# Designing a minibinder against an Idiomarina Fe-S protein

The target is a protein from Idiomarina that is predicted to contain an Fe-S cluster. The sequence used here may be just one domain of it.

Target sequence: MKWYEQPLHTLSHAQWEALCDGCGQCCLNQLLDEEDNLYSTDVACRLLDTKTASCSDYAHRSERVPACVTLTPDNLDEVYFMPASCAYRLRAEGQPLPQWHPLRHEGSKEPMKKAGYHVAGHCVSEAKFKGDLEDRIVTWPLS

Starting design, a 64-residue minibinder: GSRRAFEAAARRFLAAGARERLSEEEWELFREVYEGFRAPRRFYTVPAFRNMMRVLRILRRALQ

Backbone model:
């Protein structure tokens, strides 16, 4: 059994960090309606590099962006706000990693990009965005 | 939905006069959230929703 199929609480810190697919979707702004339905947008957190889908200040992201949640084994109920394809959410719910996950492809993100799950090149920074978030609602993965 | 539950709890909390059951920090959060959720809106941000749910839990505790 591969290490990423083990219970989350048994993982080392390095293994925990390696579960992240780097999709960037958790850095996208989200909305809720009055029926508690969750909607994703393509307007990214100001710290996200929209060309690479990487955080420009990963070490301090929760301090600089209060809405940014750093998932740990101790706050797994926060996976509700993660994208449906998030490795942490899938594993917390007892589901396997997707077939396109970089860990299944020697670290390559190309299968994830081809499947439409990687936000790089498909979002705009909230630092530059002028308008209403509700006009930017999108469904991931892109087709 | 969750906003309707929050609105109902807030009305009962105010009618019960249970302010002293909240800390000063909890009371300040309640006032801020209550003002922001007084009228229905089409969409809410996740941070606003989280604060609403946090206050709802506080109100439910205070109404026990």
């Amino acid at each position: 059994m591969k290490w990423y199929e083990q219970p989350l609480h048994t993982l080392s810190h390095a293994q925990w960090e390696a579960l992240c697919d780097g999709c960037g979707q958790c850095c996208l702004n989200q909305l809720l309606d009055e029926e508690d339905n969750l909607y994703s947008t393509d307007v990214a957190c100001r710290l996200l590099d929209t060309k690479t889908a990487s955080c420009s200040d990963y070490a301090h992201r929760s301090e600089r962006v209060p809405a940014c949640v750093t998932l740990t084994p101790d706050n797994l109920d926060e996976v509700y706000f993660m994208p449906a394809s998030c490795a942490y959410r899938l594993r917390a719910e007892g589901q396997p990693l997707p077939q396109w996950h970089p860990l299944r492809h020697e670290g390559s993100k190309e299968p994830m990009k081809k499947a439409g799950y990687h936000v790089a090149g498909h979002c705009v920074s909230e630092a530059k965005f002028k308008g209403d978030l509700e006009d930017r609602i999108v469904t991931w993965p892109l087709s | 939905g969750s906003r309707r539950a929050f609105e109902a709890a807030a009305r009962r909390f105010l009618a019960a006069g249970a302010r002293e059951r909240l800390s000063e920090e909890e009371w300040e959060l309640f006032r801020e959230v209550y003002e922001g959720f007084r009228a229905p809106r089409r969409f809410y941000t996740v941070p606003a929703f989280r604060n609403m749910m946090r206050v709802l839990r506080i109100l439910r505790r205070a109404l026990q």

The site on the target centers on strand residues Q30, L31, L32, D33, D36 and Y39, along with E34, A67, V69 and I137 in loops and E78, F81, L133 and E134 in helices. It mixes hydrophobic surface with acidic side chains.

Every structure and outcome below is a model's prediction, not a laboratory measurement. Each candidate is built on and compared with the template, meaning the best design so far. All changes are to the binder.

## F43Y+F49L

Q: Binder loop residue F43 rests against target L31, D33, Y39, E134 and I137, while F49 in helix 3 meets target L32, D36 and F81. What does F43Y+F49L do?

A: The candidate is a far poorer predicted binder. The model cannot place it confidently on the target, so there are no contacts to interpret and neither change can be singled out.

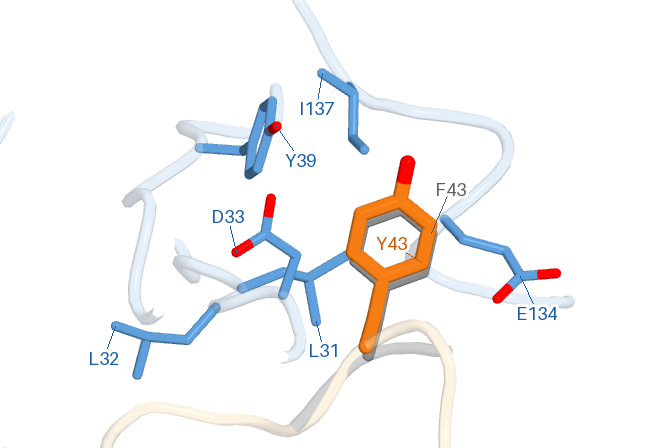
F43Y near target L31, Y39 and I137, with the old side chain gray, the new one orange and target residues blue. Here and below, any dashes link polar atoms that lie close in one sampled model; the text follows the consensus of the predictions, so the two can differ.

## F49H

Q: Starting again from F49, which lies against target L32, D36 and F81, how does the more polar ring of F49H fare?

A: Predicted binding is about the same, and the template stays. H49 retains only target L32, and binder R3, R41 and R50 each give up an interaction with the target. A flat ring against L32 may be enough here.

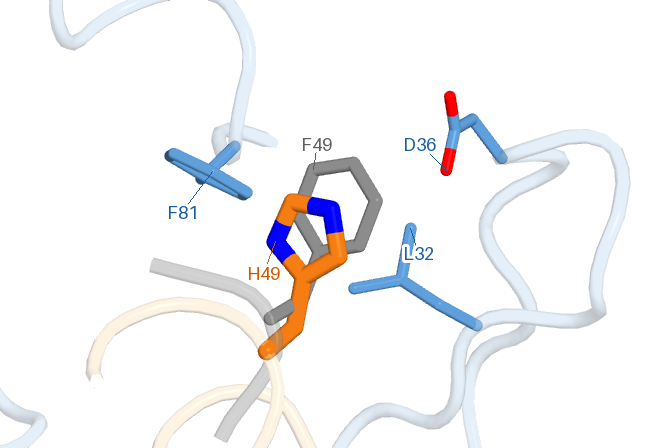
F49H with target L32, D36 and F81.

## R41I+R42N

Q: In the binder's loop, R41 makes a backbone hydrogen bond to target E34, and R42 grazes target L32, D33 and E34. What follows from R41I+R42N?

A: It is predicted to bind more weakly. I41 only brushes E34, without the hydrogen bond, and N42 stays as peripheral as R42. Removing positive charge beside an acidic strand may be the cost.

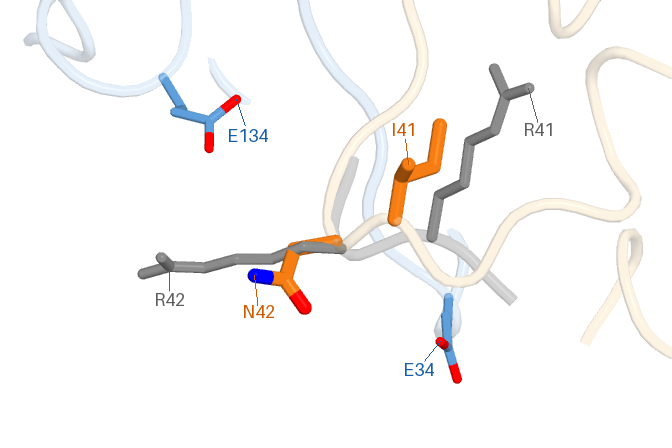
R41I+R42N with target E34 and E134.

## F43V

Q: F43V puts a short, branched side chain in place of the ring that touches target L31, D33, Y39, E134 and I137. What is the result?

A: This candidate is inferior by the score. V43 picks up target L32 but loses Y39 and I137, and binder R41's hydrogen bond disappears. Valine is probably too short to fill the pocket.

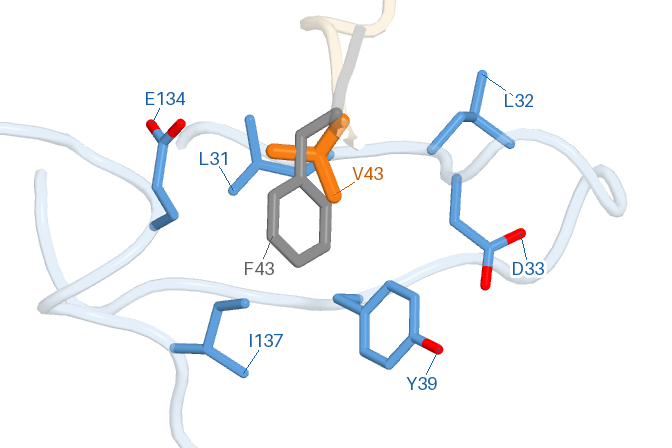
F43V with target L31, L32, Y39 and I137.

## F43Y

Q: What does F43Y do alone, adding a hydroxyl to the ring in that same target pocket?

A: The change is predicted to be harmless, though no improvement. Y43 keeps all of phenylalanine's partners, while binder R41's hydrogen bond is lost. Since the pocket accepts tyrosine, F49L becomes the likelier cause of the first candidate's result.

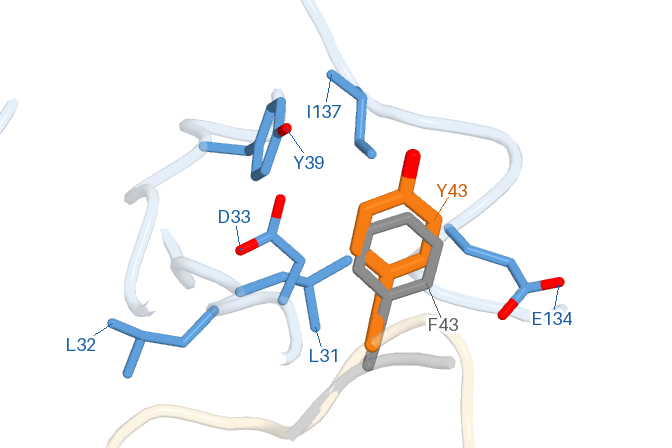
F43Y with target L31, D33, Y39, E134 and I137.

## S2R+R50W

Q: S2, in binder helix 1, hydrogen-bonds to target D36 through both backbone and side chain. R50, in helix 3, bonds to target A67's backbone, forms a salt bridge with E78 and leans on F81. How does S2R+R50W compare?

A: It is expected to be a weaker binder. R2 forms a salt bridge with D36, W50 lies against target V69, E78 and F81, and binder V46 gains contacts with target Q30 and L32. These apparently do not repay the lost hydrogen bonds at positions 2 and 50.

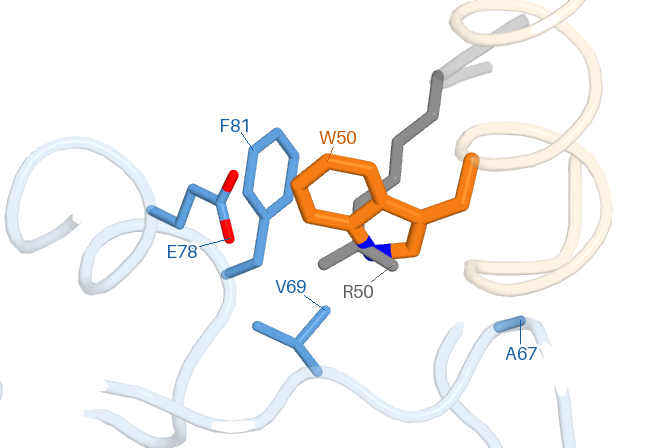
R50W with target A67, V69, E78 and F81.

## P40E+R54E

Q: Binder loop residue P40 skims target E34, and R54 in helix 3 has no lasting contact with the target. What comes of P40E+R54E?

A: The score is essentially level, so the template stands. Neither glutamate engages the target steadily, which probably explains the tolerance, although binder R41 and R50 each lose a hydrogen bond.

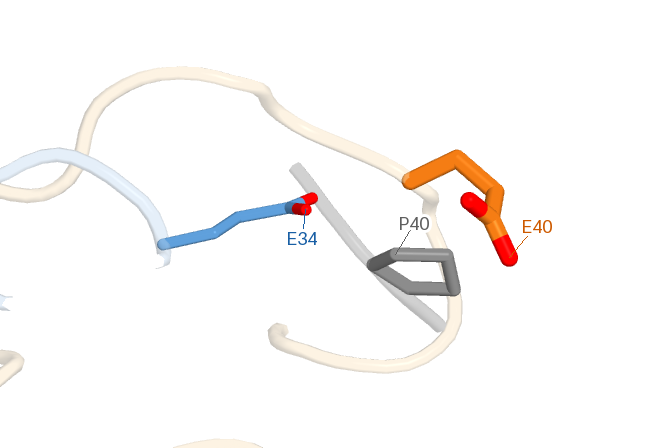
P40E with target E34.

## F43L+V46A

Q: F43 occupies the pocket around target L31, Y39 and I137, and V46 in binder helix 3 touches target Q30 and F81. What happens with F43L+V46A?

A: The pair gives a better predicted binder and becomes the template. L43 keeps target L31, D33, Y39 and E134 but lets go of I137. A46 leaves F81, stays against Q30 and gains a backbone-to-backbone hydrogen bond with it, while binder R41's bond is lost. Smaller side chains may let the backbones approach more closely, but neither change can be credited alone.

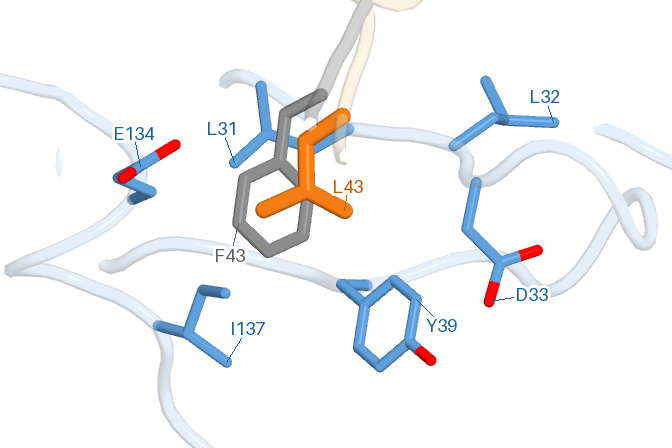
F43L with target L31, D33, Y39, E134 and I137.

## A8E

Q: A8, in binder helix 1, makes no regular contact with the target. What is the effect of A8E?

A: Predicted binding is little changed, and A8E is not kept. E8 also stays clear of the target, so its charge presumably matters little.

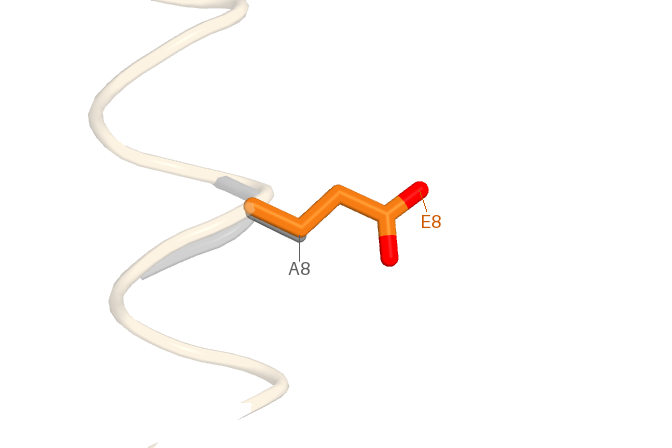
A8E, with no target residue close enough to draw.

## R41P

Q: In the current template, binder R41 only grazes target E34. How does R41P turn out?

A: The change is predicted to be harmful. P41 has no steady target contact, and E34 loses its salt bridge with binder R3 and its hydrogen bond with binder Y44. Proline may distort the loop, and it also removes a positive charge near the acidic strand.

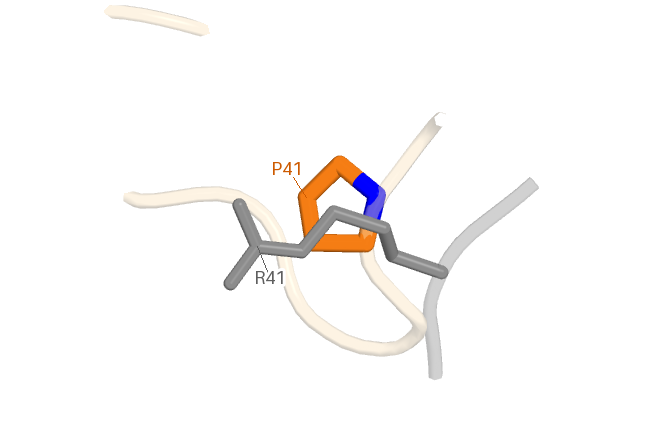
R41P, with no target residue near enough to show.

## R3F+R50L

Q: R3 in binder helix 1 lies against target E34 and forms a salt bridge with it. R50 now bonds to target A67's backbone and touches V69 and F81. What does R3F+R50L bring?

A: Weaker binding is predicted. F3 still touches E34, and L50 meets A67 and F81, but the salt bridge and hydrogen bond are gone. Hydrocarbon side chains cannot supply either, and the loss at one or both positions probably matters.

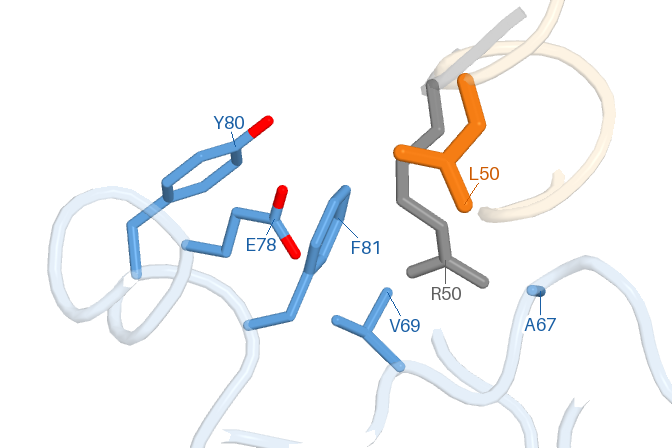
R50L with target A67, V69, E78 and F81.

## R41Y

Q: R41Y places an aromatic ring where the binder's arginine brushes target E34. How does it do?

A: It is far inferior by the score. Y41 still only brushes E34, while binder Y44 loses its hydrogen bond to E34 and gains contact with target D33. Lost positive charge may again contribute, but the contacts do not explain so large a drop.

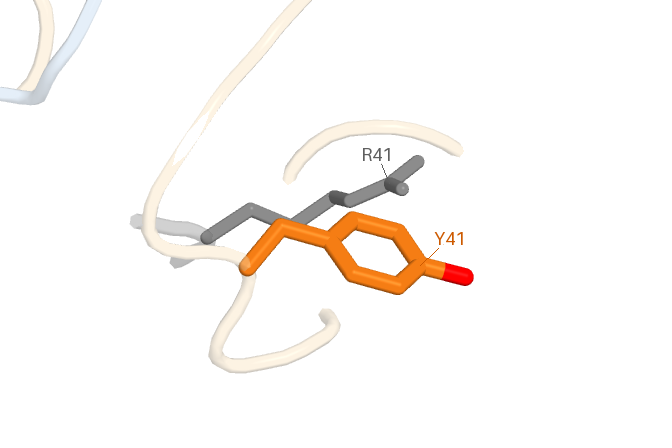
R41Y, with no target residue within drawing range.

## G1Y+A46Y

Q: G1, at the binder's tip, skims target E34 and D36. A46 sits against target Q30, their backbones hydrogen-bonded. What about G1Y+A46Y?

A: The result is a poorer predicted binder, despite added contacts. Y1 touches target E35, and Y46 keeps the Q30 bond while reaching target L32 and F81. Binder Y44 shifts its hydrogen bond from E34 to D33's backbone, and binder R50 loses F81. The ring at 46 may crowd its neighbors, though G1Y could also be responsible.

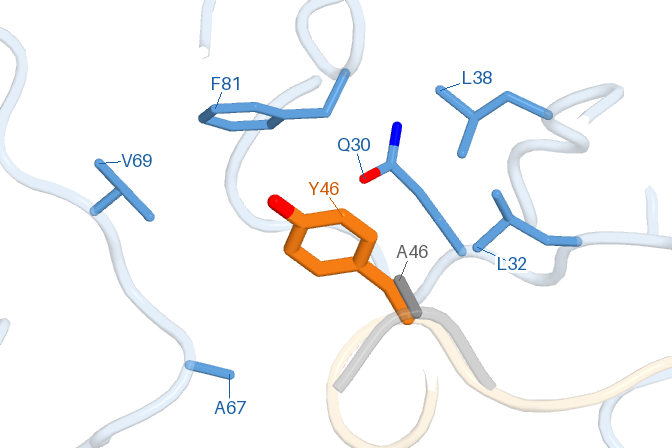
A46Y with target Q30, L32 and F81.

## R3D+Y44D

Q: Binder R3 forms a salt bridge with target E34. Loop residue Y44 touches and hydrogen-bonds to E34 too, and pairs its backbone with target L32's. What does R3D+Y44D do?

A: It is expected to be a much weaker binder, and no reliable docking emerges. Both aspartates replace partners of the negatively charged E34, so repulsion is a plausible cause.

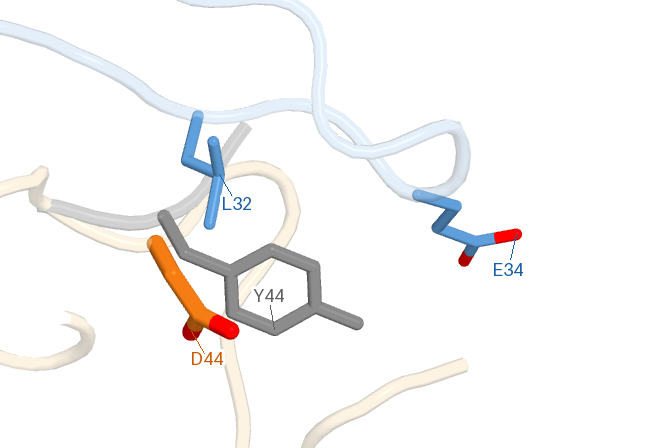
Y44D with target L32 and E34.

## R3K+P40D

Q: Binder R3 is salt-bridged to target E34, which P40 only skims. How does R3K+P40D compare?

A: It is predicted to bind about as tightly, leaving the template in place. K3 preserves the salt bridge, as its positive charge would suggest. D40 brings a like charge close to E34 with no evident net penalty.

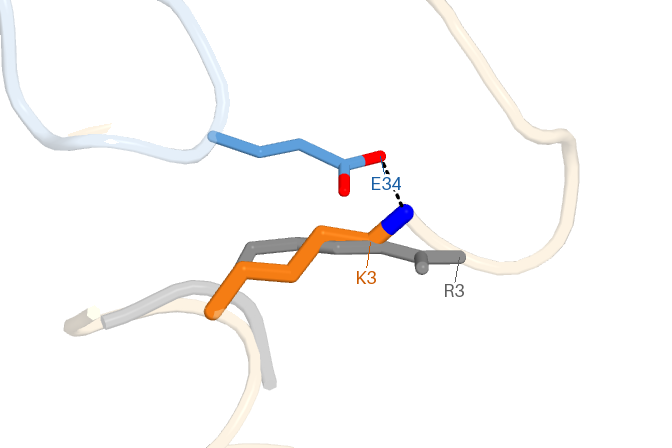
R3K with target E34.

## F49L

Q: In this template, binder F49 lies against target L32 and D36. What does F49L do by itself?

A: The candidate is predicted to bind far more weakly. L49 touches target L32 and F81 but not D36, and binder R3's salt bridge is lost. Histidine was tolerated on the earlier template despite also losing D36, so a flat ring probably matters more than hydrophobicity.

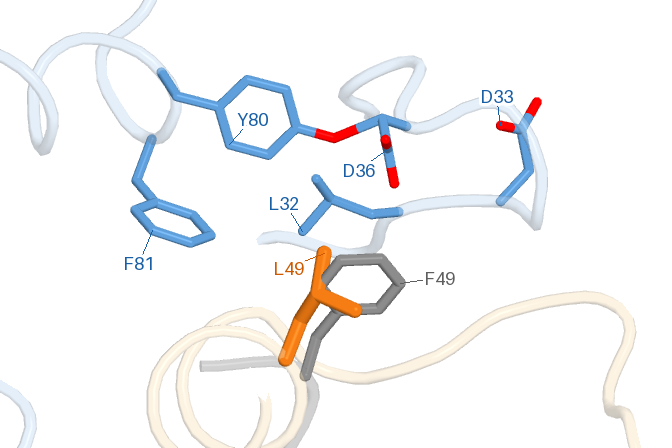
F49L with target L32, D36 and F81.

## R41G+L43M

Q: Binder R41 grazes target E34, and L43 nestles among target L31, D33, Y39 and E134. What is the outcome of R41G+L43M?

A: Together they are predicted to be harmful. M43 adds target L32 and I137 to leucine's partners, G41 remains marginal, and binder Y44 loses its bond to E34. Earlier replacements of R41 make glycine the likelier cause, but methionine is untested alone.

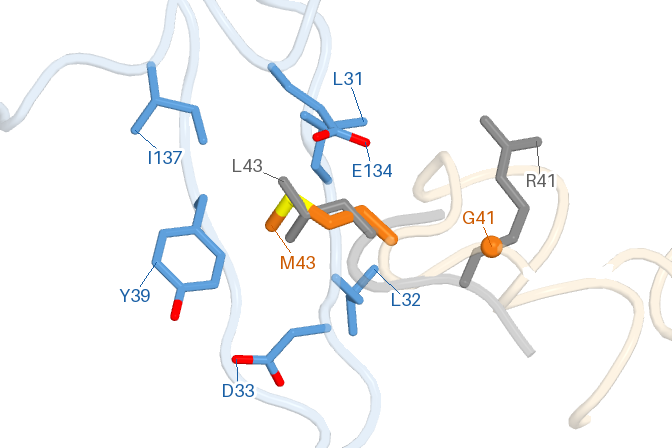
R41G+L43M with target L31, L32, Y39 and I137.

## Y44V

Q: Binder Y44 pairs backbones with target L32, and it also touches and hydrogen-bonds to target E34. What happens with Y44V?

A: The candidate is superior by the score and becomes the template. V44 keeps only the backbone bond to L32, and binder R3's salt bridge disappears, so the contacts do not explain the gain. Valine favors an extended backbone and may steady the pairing with the target strand. Evidently, lost bonds to E34 are not enough to account for earlier declines.

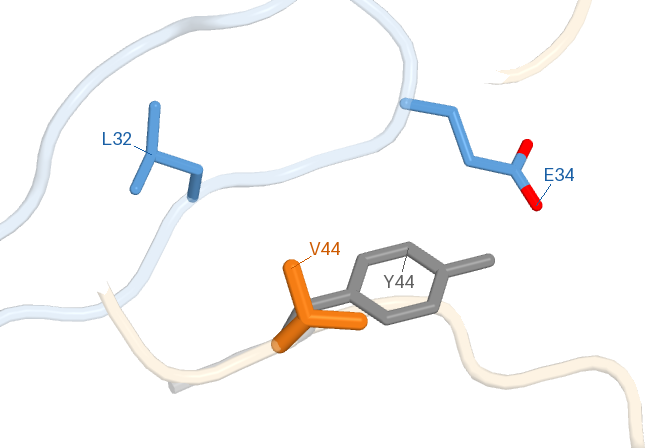
Y44V with target L32 and E34.

## S2I

Q: Binder S2 holds target D36 through backbone and side-chain hydrogen bonds. How does S2I fare?

A: It is expected to be a weaker binder. I2 keeps the backbone bond and touches D36, but has no hydroxyl to offer the carboxylate, which is the likely cost.

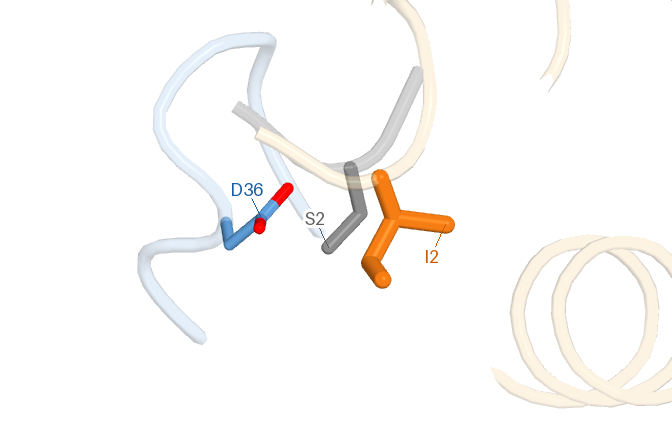
S2I with target D36.

## The final design

The best design carries F43L+Y44V+A46, that is, the F43L+V46A pair followed by Y44V. It is a far better predicted binder than the starting design, and its interface is modelled with confidence.

Final sequence: GSRRAFEAAARRFLAAGARERLSEEEWELFREVYEGFRAPRRLVTAPAFRNMMRVLRILRRALQ

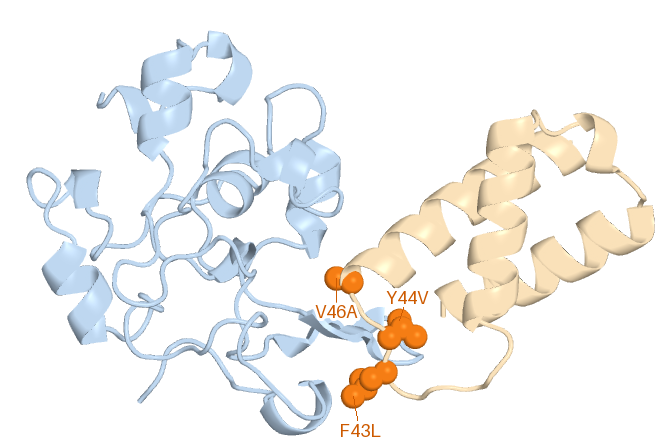
The final complex, with the target pale blue, the binder pale orange and side chains that differ from the start as orange spheres.

## What this target wants from a binder

The predictions favor backbone pairing with the target strand, from binder position 44 to target L32 and from position 46 to target Q30. Compact side chains suit this stretch, with valine at 44 and alanine at 46. Position 43 appears to need a hydrophobic side chain long enough to reach target Y39: leucine, phenylalanine and tyrosine serve, while valine falls short.

In helix 3, P47 rests on target A67, and position 49 favors a flat ring against target L32. Arginine at 50 combines a hydrogen bond to A67's backbone with contact on target V69 and F81. Along the acidic edge, the predictions favor serine at 2 for target D36, arginine or lysine at 3 beside target E34, and arginine at 41, even though it makes little direct contact.

They argue against leucine at 49, isoleucine at 2, replacing R41, and placing aspartates at both 3 and 44. Binder positions 8, 40 and 54 tolerate acidic residues, and bulk that adds contacts does not by itself improve predicted binding.